# Editing a minibinder against a CGNR zinc finger protein

The target is a zinc finger CGNR domain-containing protein from Micromonosporaceae.

Target sequence: MADVPAPLEFVESFLNSVDVEGGRDDLRDLPTFRRWLSDHHRPAPADEADLDLARRLRTELRAETATHHGPPAQAESRDRDALDALAVRLPLAVRFTPDGAAVASPTGTGVPAVLGEVLAAVLLAAHDGSWRRMKICPADDCRWVYYDASRNSSRRWCSMRVCGNRNKTRSYRQRTAPA

Starting binder: NKTFERHLRMAVRYFEENLPDMPKEEQEILQKAIDLMLKIKKEYPGEEGEKIIEEIQDKSDELVFNFLRRKAQ

Predicted starting complex, target first:
Amino acid sequence: MADVPAPLEFVESFLNSVDVEGGRDDLRDLPTFRRWLSDHHRPAPADEADLDLARRLRTELRAETATHHGPPAQAESRDRDALDALAVRLPLAVRFTPDGAAVASPTGTGVPAVLGEVLAAVLLAAHDGSWRRMKICPADDCRWVYYDASRNSSRRWCSMRVCGNRNKTRSYRQRTAPA
Amino acid sequence: NKTFERHLRMAVRYFEENLPDMPKEEQEILQKAIDLMLKIKKEYPGEEGEKIIEEIQDKSDELVFNFLRRKAQ
């Protein structure tokens, strides 16, 4: 059972298109990126500029999820000019669904539309507070993006069982190692 | 998605990192636990198999933790 709200499922997949622990990057080249798009039911033509745009957006959004640890007033001020510049290149428009809902939708086609879908989901999730629950694991050898479903948004690790325990036992090993 | 599979891979790698430092009897216990978790993952995919794997993982974590506590004393 996935903990991630349905609107954020594709966002999670996009942000986890890199796996630091496993040494994989689904955005490492065009053939792999096209396969990733197809595997996520968003086949699109893609060129080098599309790939570069996807990489940059992924980097900026992962950096945002790092700011989601701790209180919102934390002094971790980030320069967001690059993220804003990417957002300008991925414009959204309001669409009205047949049942009368208003949604933010991408305005382009191809890869820009797929990336616009990511931003639209982030915008929606920011409105109801769920975007701030998307967090990146602070373990340097992990960096997996996860959804913190805990009551107080206090979950630190992508898995306490894995990364929490690894961090705890590595602290023991470091304390017993020669200086 | 692939989150459980990734976490199991990480857990196994972590246990394997600790094996060489442990007493031989505990190494054998931990290795058998690793082998069992991987077998269950392959043969019983789904929530029930994952729950059993997590129970075995919790006991394996206790084994490693208790070893590290003894070593620190």

All structures and binding outcomes here are computed from models of the target with its binder, and none is measured.

## Step 1: K2R

K2R: no predicted change in binding. The binder's K2, in helix 1, lies near the target's R24, which is also positive. Arginine keeps that like-charge pairing, which probably explains the tie. The starting sequence remains the working design.

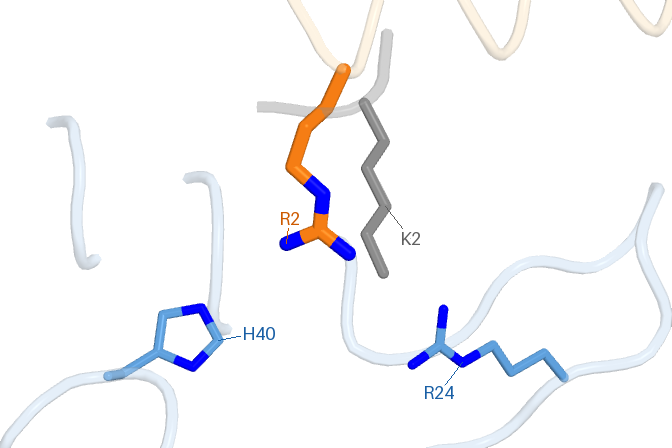
K2R near the target's R24 and H40, with the old side chain in gray, the new one in orange and target residues in blue. Only one of the repeated predictions is pictured each time, with dashes for its possible hydrogen bonds; a bond that most other predictions lack is treated as absent in the text.

## Step 2: M10H

M10H against the working design: weaker in the prediction. M10, in helix 1, rests against the target's E21, C142 and V162. With histidine, the binder cannot be placed reliably. A rigid, polar ring may be a poor substitute for a flexible, nonpolar chain here. M10 stays.

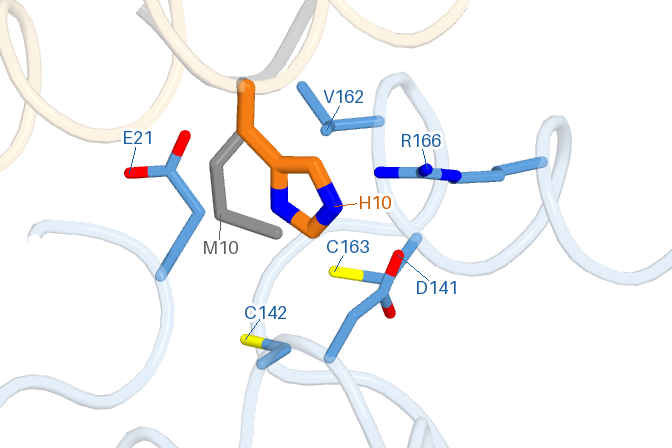
M10H with the target's E21, C142, V162 and neighboring residues.

## Step 3: D58P+R69Q

The sequence containing D58P+R69Q is predicted to bind more loosely. In helix 3, D58 forms a salt bridge with the target's R161, while R69 only grazes the target's Y172. The edited complex is too uncertain to read. Proline removes the charge and tends to disrupt helices, making it the likelier cause, but the edits are not tested apart. Both are dropped.

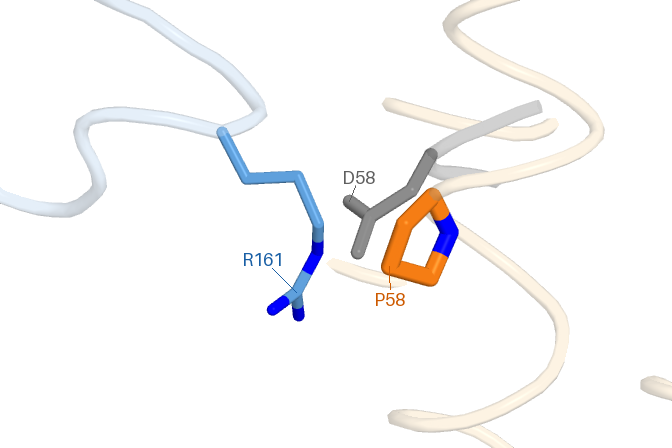
D58P beside the target's R161.

## Step 4: H7G+Q57M

With H7G+Q57M, affinity is expected to decrease. H7, in helix 1, lies against the target's C158, S159 and V162, and Q57, in helix 3, leans on the target's R161. No dependable binding arrangement emerges for the pair. Glycine gives up the ring and may loosen the helix, though methionine could share the blame. Neither is kept.

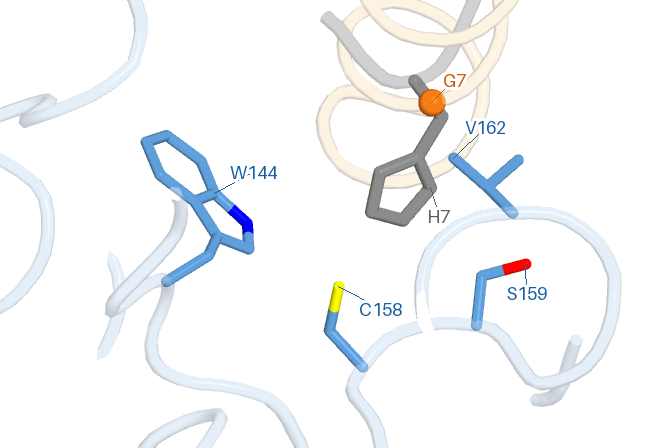
H7G with the target's W144, C158, S159 and V162.

## Step 5: T3M+M10K

T3M+M10K, compared with the working design, is modelled as worse. T3, in helix 1, only brushes the target's E12 and W144, whereas M10 sits firmly in the interface. The new contacts cannot be determined. Lysine would bring a charge close to the target's nonpolar C142 and V162, a plausible cost, although T3M's share is unknown. The working design is unchanged.

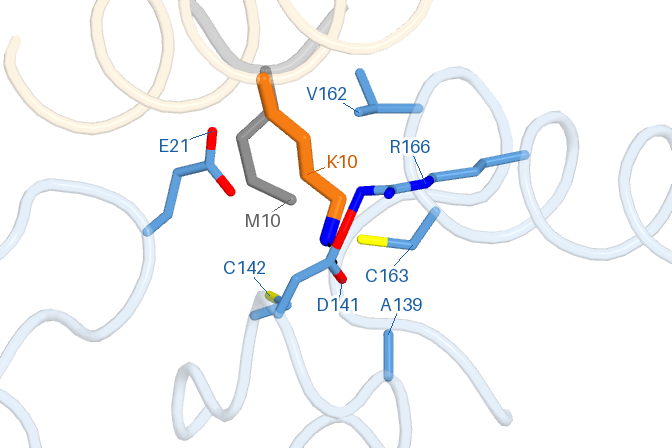
M10K among target residues including E21, C142, V162 and R166.

## Step 6: F65W+L68Y

F65W+L68Y: a better binder, as predicted. Both positions are in helix 3 and face a helix of the target. F65 lies against the target's K168 and Y172, and the larger tryptophan keeps those contacts while reaching T169. L68 touches the target's T169, Y172 and R173. Tyrosine lets go of Y172 but retains the others and adds a hydrogen bond to R173.

Broad rings can cover the nonpolar stems of lysine and arginine, and tyrosine also offers a polar tip, which may be why the pair suits this surface. This step cannot divide the credit. Both edits enter the working design.

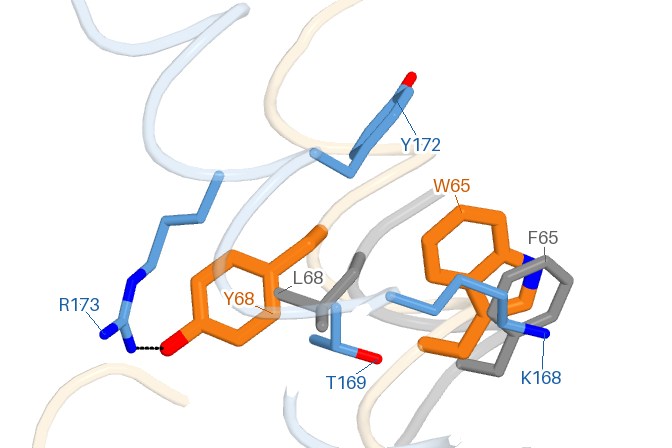
F65W+L68Y against the target's K168, T169, Y172 and R173.

## Step 7: E54A+Q57V

E54A+Q57V against the working design: much weaker in the prediction. The binder's E54 and Q57, in helix 3, both lie against the target's R161, and E54 also makes a salt bridge with it. The model finds no trustworthy placement after the change. Short, nonpolar side chains would offer that arginine less reach and no opposite charge. Both edits are discarded.

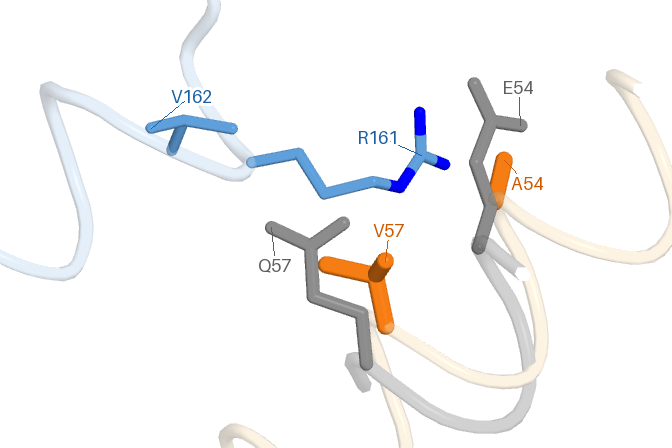
E54A+Q57V near the target's R161 and V162.

## Step 8: R13F+Q57R

The sequence containing R13F+Q57R is predicted to bind far more loosely. R13, in helix 1, forms a salt bridge with the target's E21 and a hydrogen bond to its backbone. Phenylalanine can do neither, and arginine at 57 would put a positive charge beside the target's R161. Either could be harmful, and the uncertain model does not distinguish them. R13 and Q57 stay.

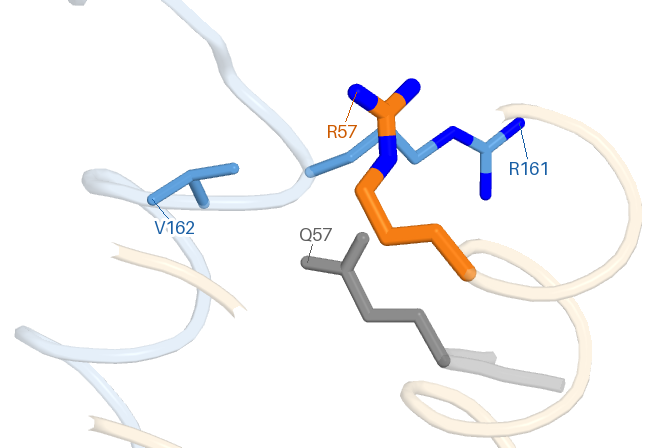
Q57R near the target's R161 and V162.

## Step 9: R13E

With R13E, affinity is expected to fall sharply. The binder again has no reliable position on the target. Reversing the charge would turn R13's attraction to the target's E21 into repulsion, and glutamate cannot donate the hydrogen bond to its backbone. The edit is not kept.

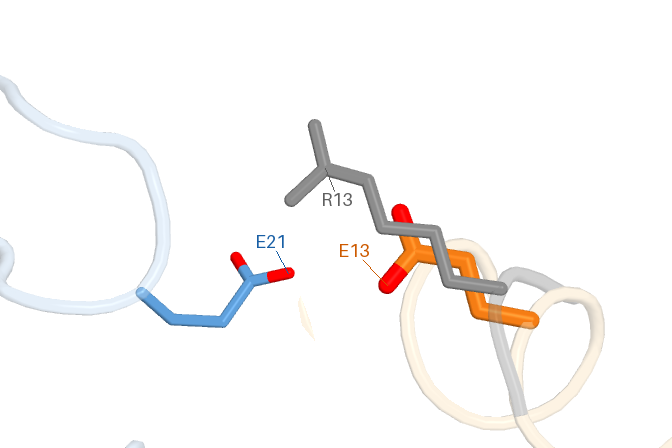
R13E beside the target's E21.

## Step 10: W65D

W65D is modelled as worse than the working design. Tryptophan covers the target's K168, T169 and Y172, but aspartate makes no lasting contact. The binder's R69 also leaves the target's Y172, and A72 leaves T176. The salt bridge to the target's R173 passes from the binder's E17 to its D21. Despite the positive residues nearby, this position seems to need surface area more than negative charge. W65 stays.

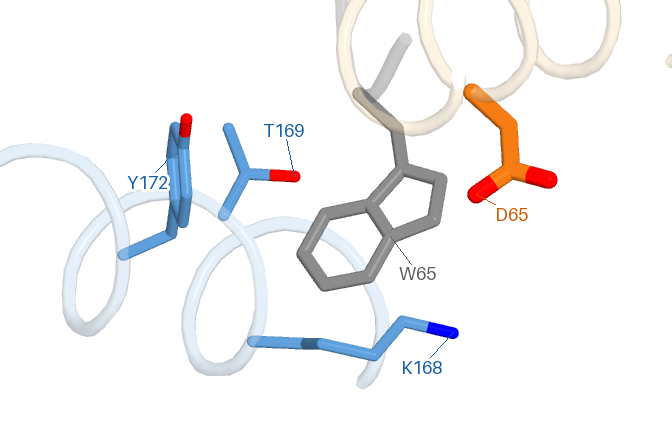
W65D with the target's K168, T169 and Y172.

## Step 11: R13Q

R13Q: a worse binder in the prediction. Glutamine hardly reaches the target's E21, so the salt bridge and backbone hydrogen bond are gone. The binder's A72 also loses contact with the target's T176. The drop is smaller than with R13E, consistent with an order of positive, then neutral, then negative at this position. R13 is retained.

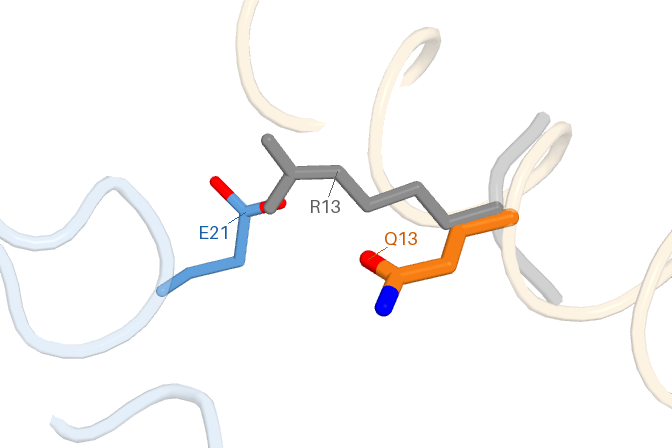
R13Q beside the target's E21.

## Step 12: W65D+Y68L

W65D+Y68L against the working design: predicted to be far weaker. The pair removes the tryptophan from the target's K168, T169 and Y172, along with the tyrosine that hydrogen-bonds to R173, and leaves no credible model of the complex. The loss exceeds that of W65D alone, suggesting that Y68 makes its own contribution, at least when 65 is aspartate. Both rings stay.

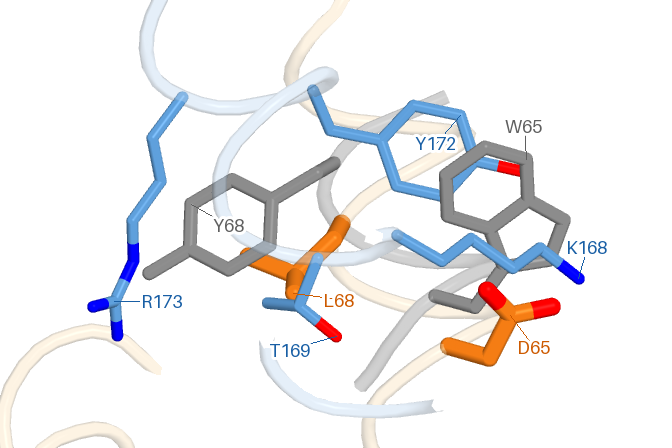
W65D+Y68L with the target's K168, T169, Y172 and R173.

## Step 13: D61F+A72V

The sequence containing D61F+A72V is predicted to bind more tightly. In helix 3, D61 touches and hydrogen-bonds to the target's N165. Phenylalanine gives up that bond but spreads across the target's V162, N165 and R166. Valine at 72 meets the same target residues as alanine, Y172 and T176, with more nonpolar bulk.

The rest of the interface adjusts. The binder's A11 now touches the target's V162, D58 settles against R161, and D21 forms a salt bridge with R173. Meanwhile, the binder's M10 loses contact with V162, Y14 no longer rests on T169, and R13 loses its hydrogen bond to the backbone of the target's E21. Wider nonpolar coverage plausibly outweighs these losses, but neither edit is tested alone. Both join the working design.

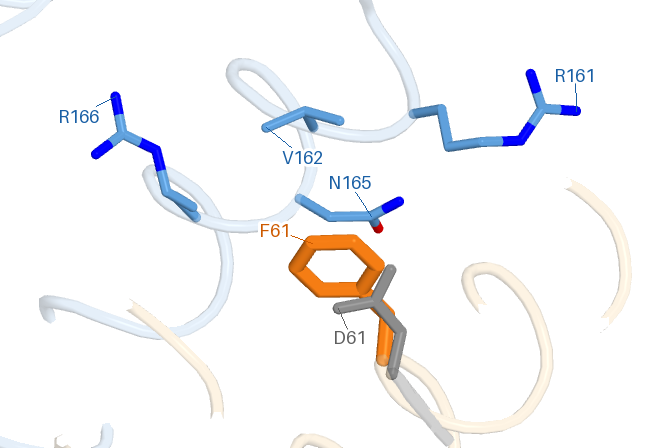
D61F with the target's R161, V162, N165 and R166.

## Step 14: E54V

With E54V, affinity is expected to decrease. Valine still touches the target's R161 but cannot form the salt bridge, and the binder's Q57 loses its contact with that arginine. R13 regains its hydrogen bond to the backbone of the target's E21, apparently without making up the difference. As in step 7, the result suggests that the negative charge at 54 matters. E54 stays.

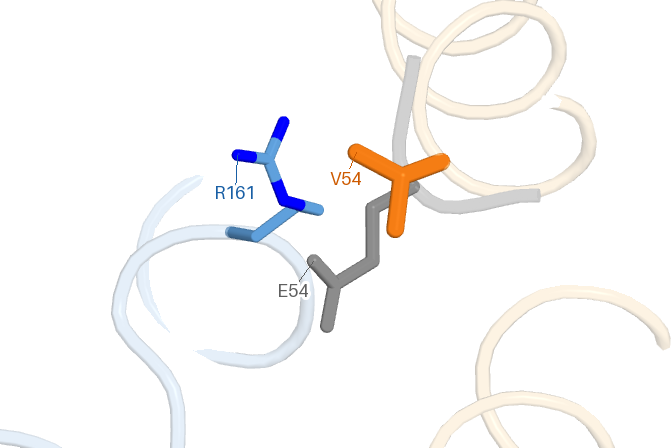
E54V beside the target's R161.

## Step 15: M10W

M10W is modelled as far worse than the working design. Methionine now lies against the target's E21 and C142, and with tryptophan the binding arrangement becomes unclear. The large ring may simply not fit. Together with the histidine and lysine variants, this points to a site that prefers a slim, flexible, uncharged side chain. M10 is retained.

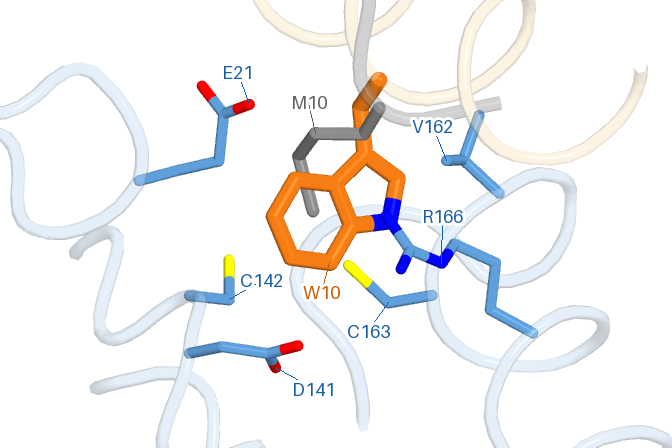
M10W among target residues including E21, C142, V162 and R166.

## Step 16: A11S

A11S: a better binder in the prediction. Position 11, in helix 1, touches the target's V162 as either alanine or serine, and no new hydrogen bond to the target appears there. Farther off, the binder's Y68 regains contact with the target's T169, and R69 with Y172. A small shift in how the binder sits is possible, but the local contacts do not explain the gain. The edit is kept.

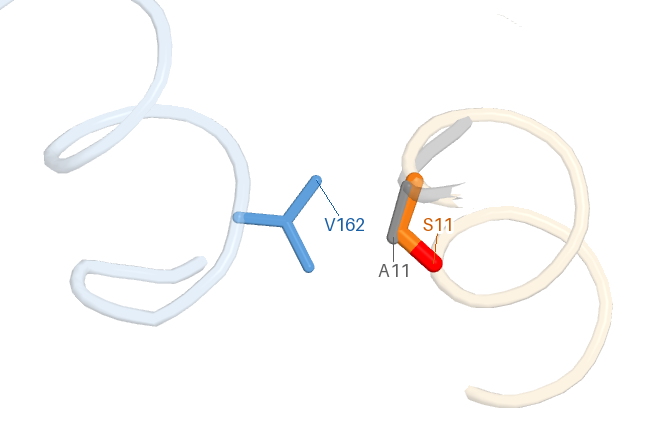
A11S beside the target's V162.

## The resulting design

The best design overall carries A11S+D61F+F65W+L68Y+A72V. It is predicted to bind far better than the starting sequence, and its interface is modelled with confidence.

Final sequence: NKTFERHLRMSVRYFEENLPDMPKEEQEILQKAIDLMLKIKKEYPGEEGEKIIEEIQDKSFELVWNFYRRKVQ

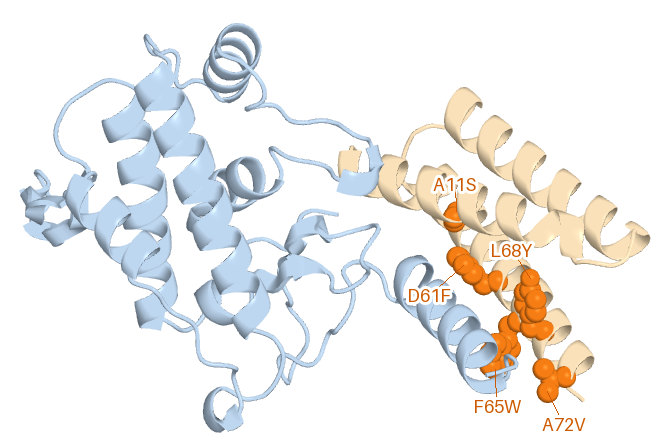
The whole final complex, with the target in pale blue, the binder in pale orange and the side chains that differ from the start as orange spheres.

## What this target wants from a binder

The predictions favor a helix 3 that lays broad side chains along the target's helix from R161 to T176. The binder's F61 covers V162, N165 and R166, W65 covers K168, T169 and Y172, and Y68 adds a hydrogen bond to R173. The binder's V72 supplies a compact nonpolar contact with Y172 and T176. These edits arrive in pairs, with the clearest separate support for W65 and Y68.

They also favor opposite charges at specific sites: the binder's E54 and D58 at the target's R161, with Q57 alongside, and the binder's R13 at the target's E21. Single edits back this up at 13 and 54. The final model also has salt bridges from the binder's R6, R9, E17 and D21 to the target's D19, E21, R170 and R173, respectively, but these binder positions are never varied.

In helix 1, the favored residues are a flexible methionine at 10 and a small serine at 11, with H7 retained against the target's C158, S159 and V162. Position 2 accepts lysine or arginine equally.

The predictions disfavor rings at 10, loss or reversal of the charge at 13, a nonpolar residue at 54, and aspartate at 65. Glycine at 7, lysine at 10, proline at 58 and replacements of Q57 also look risky, though each appears only alongside another edit.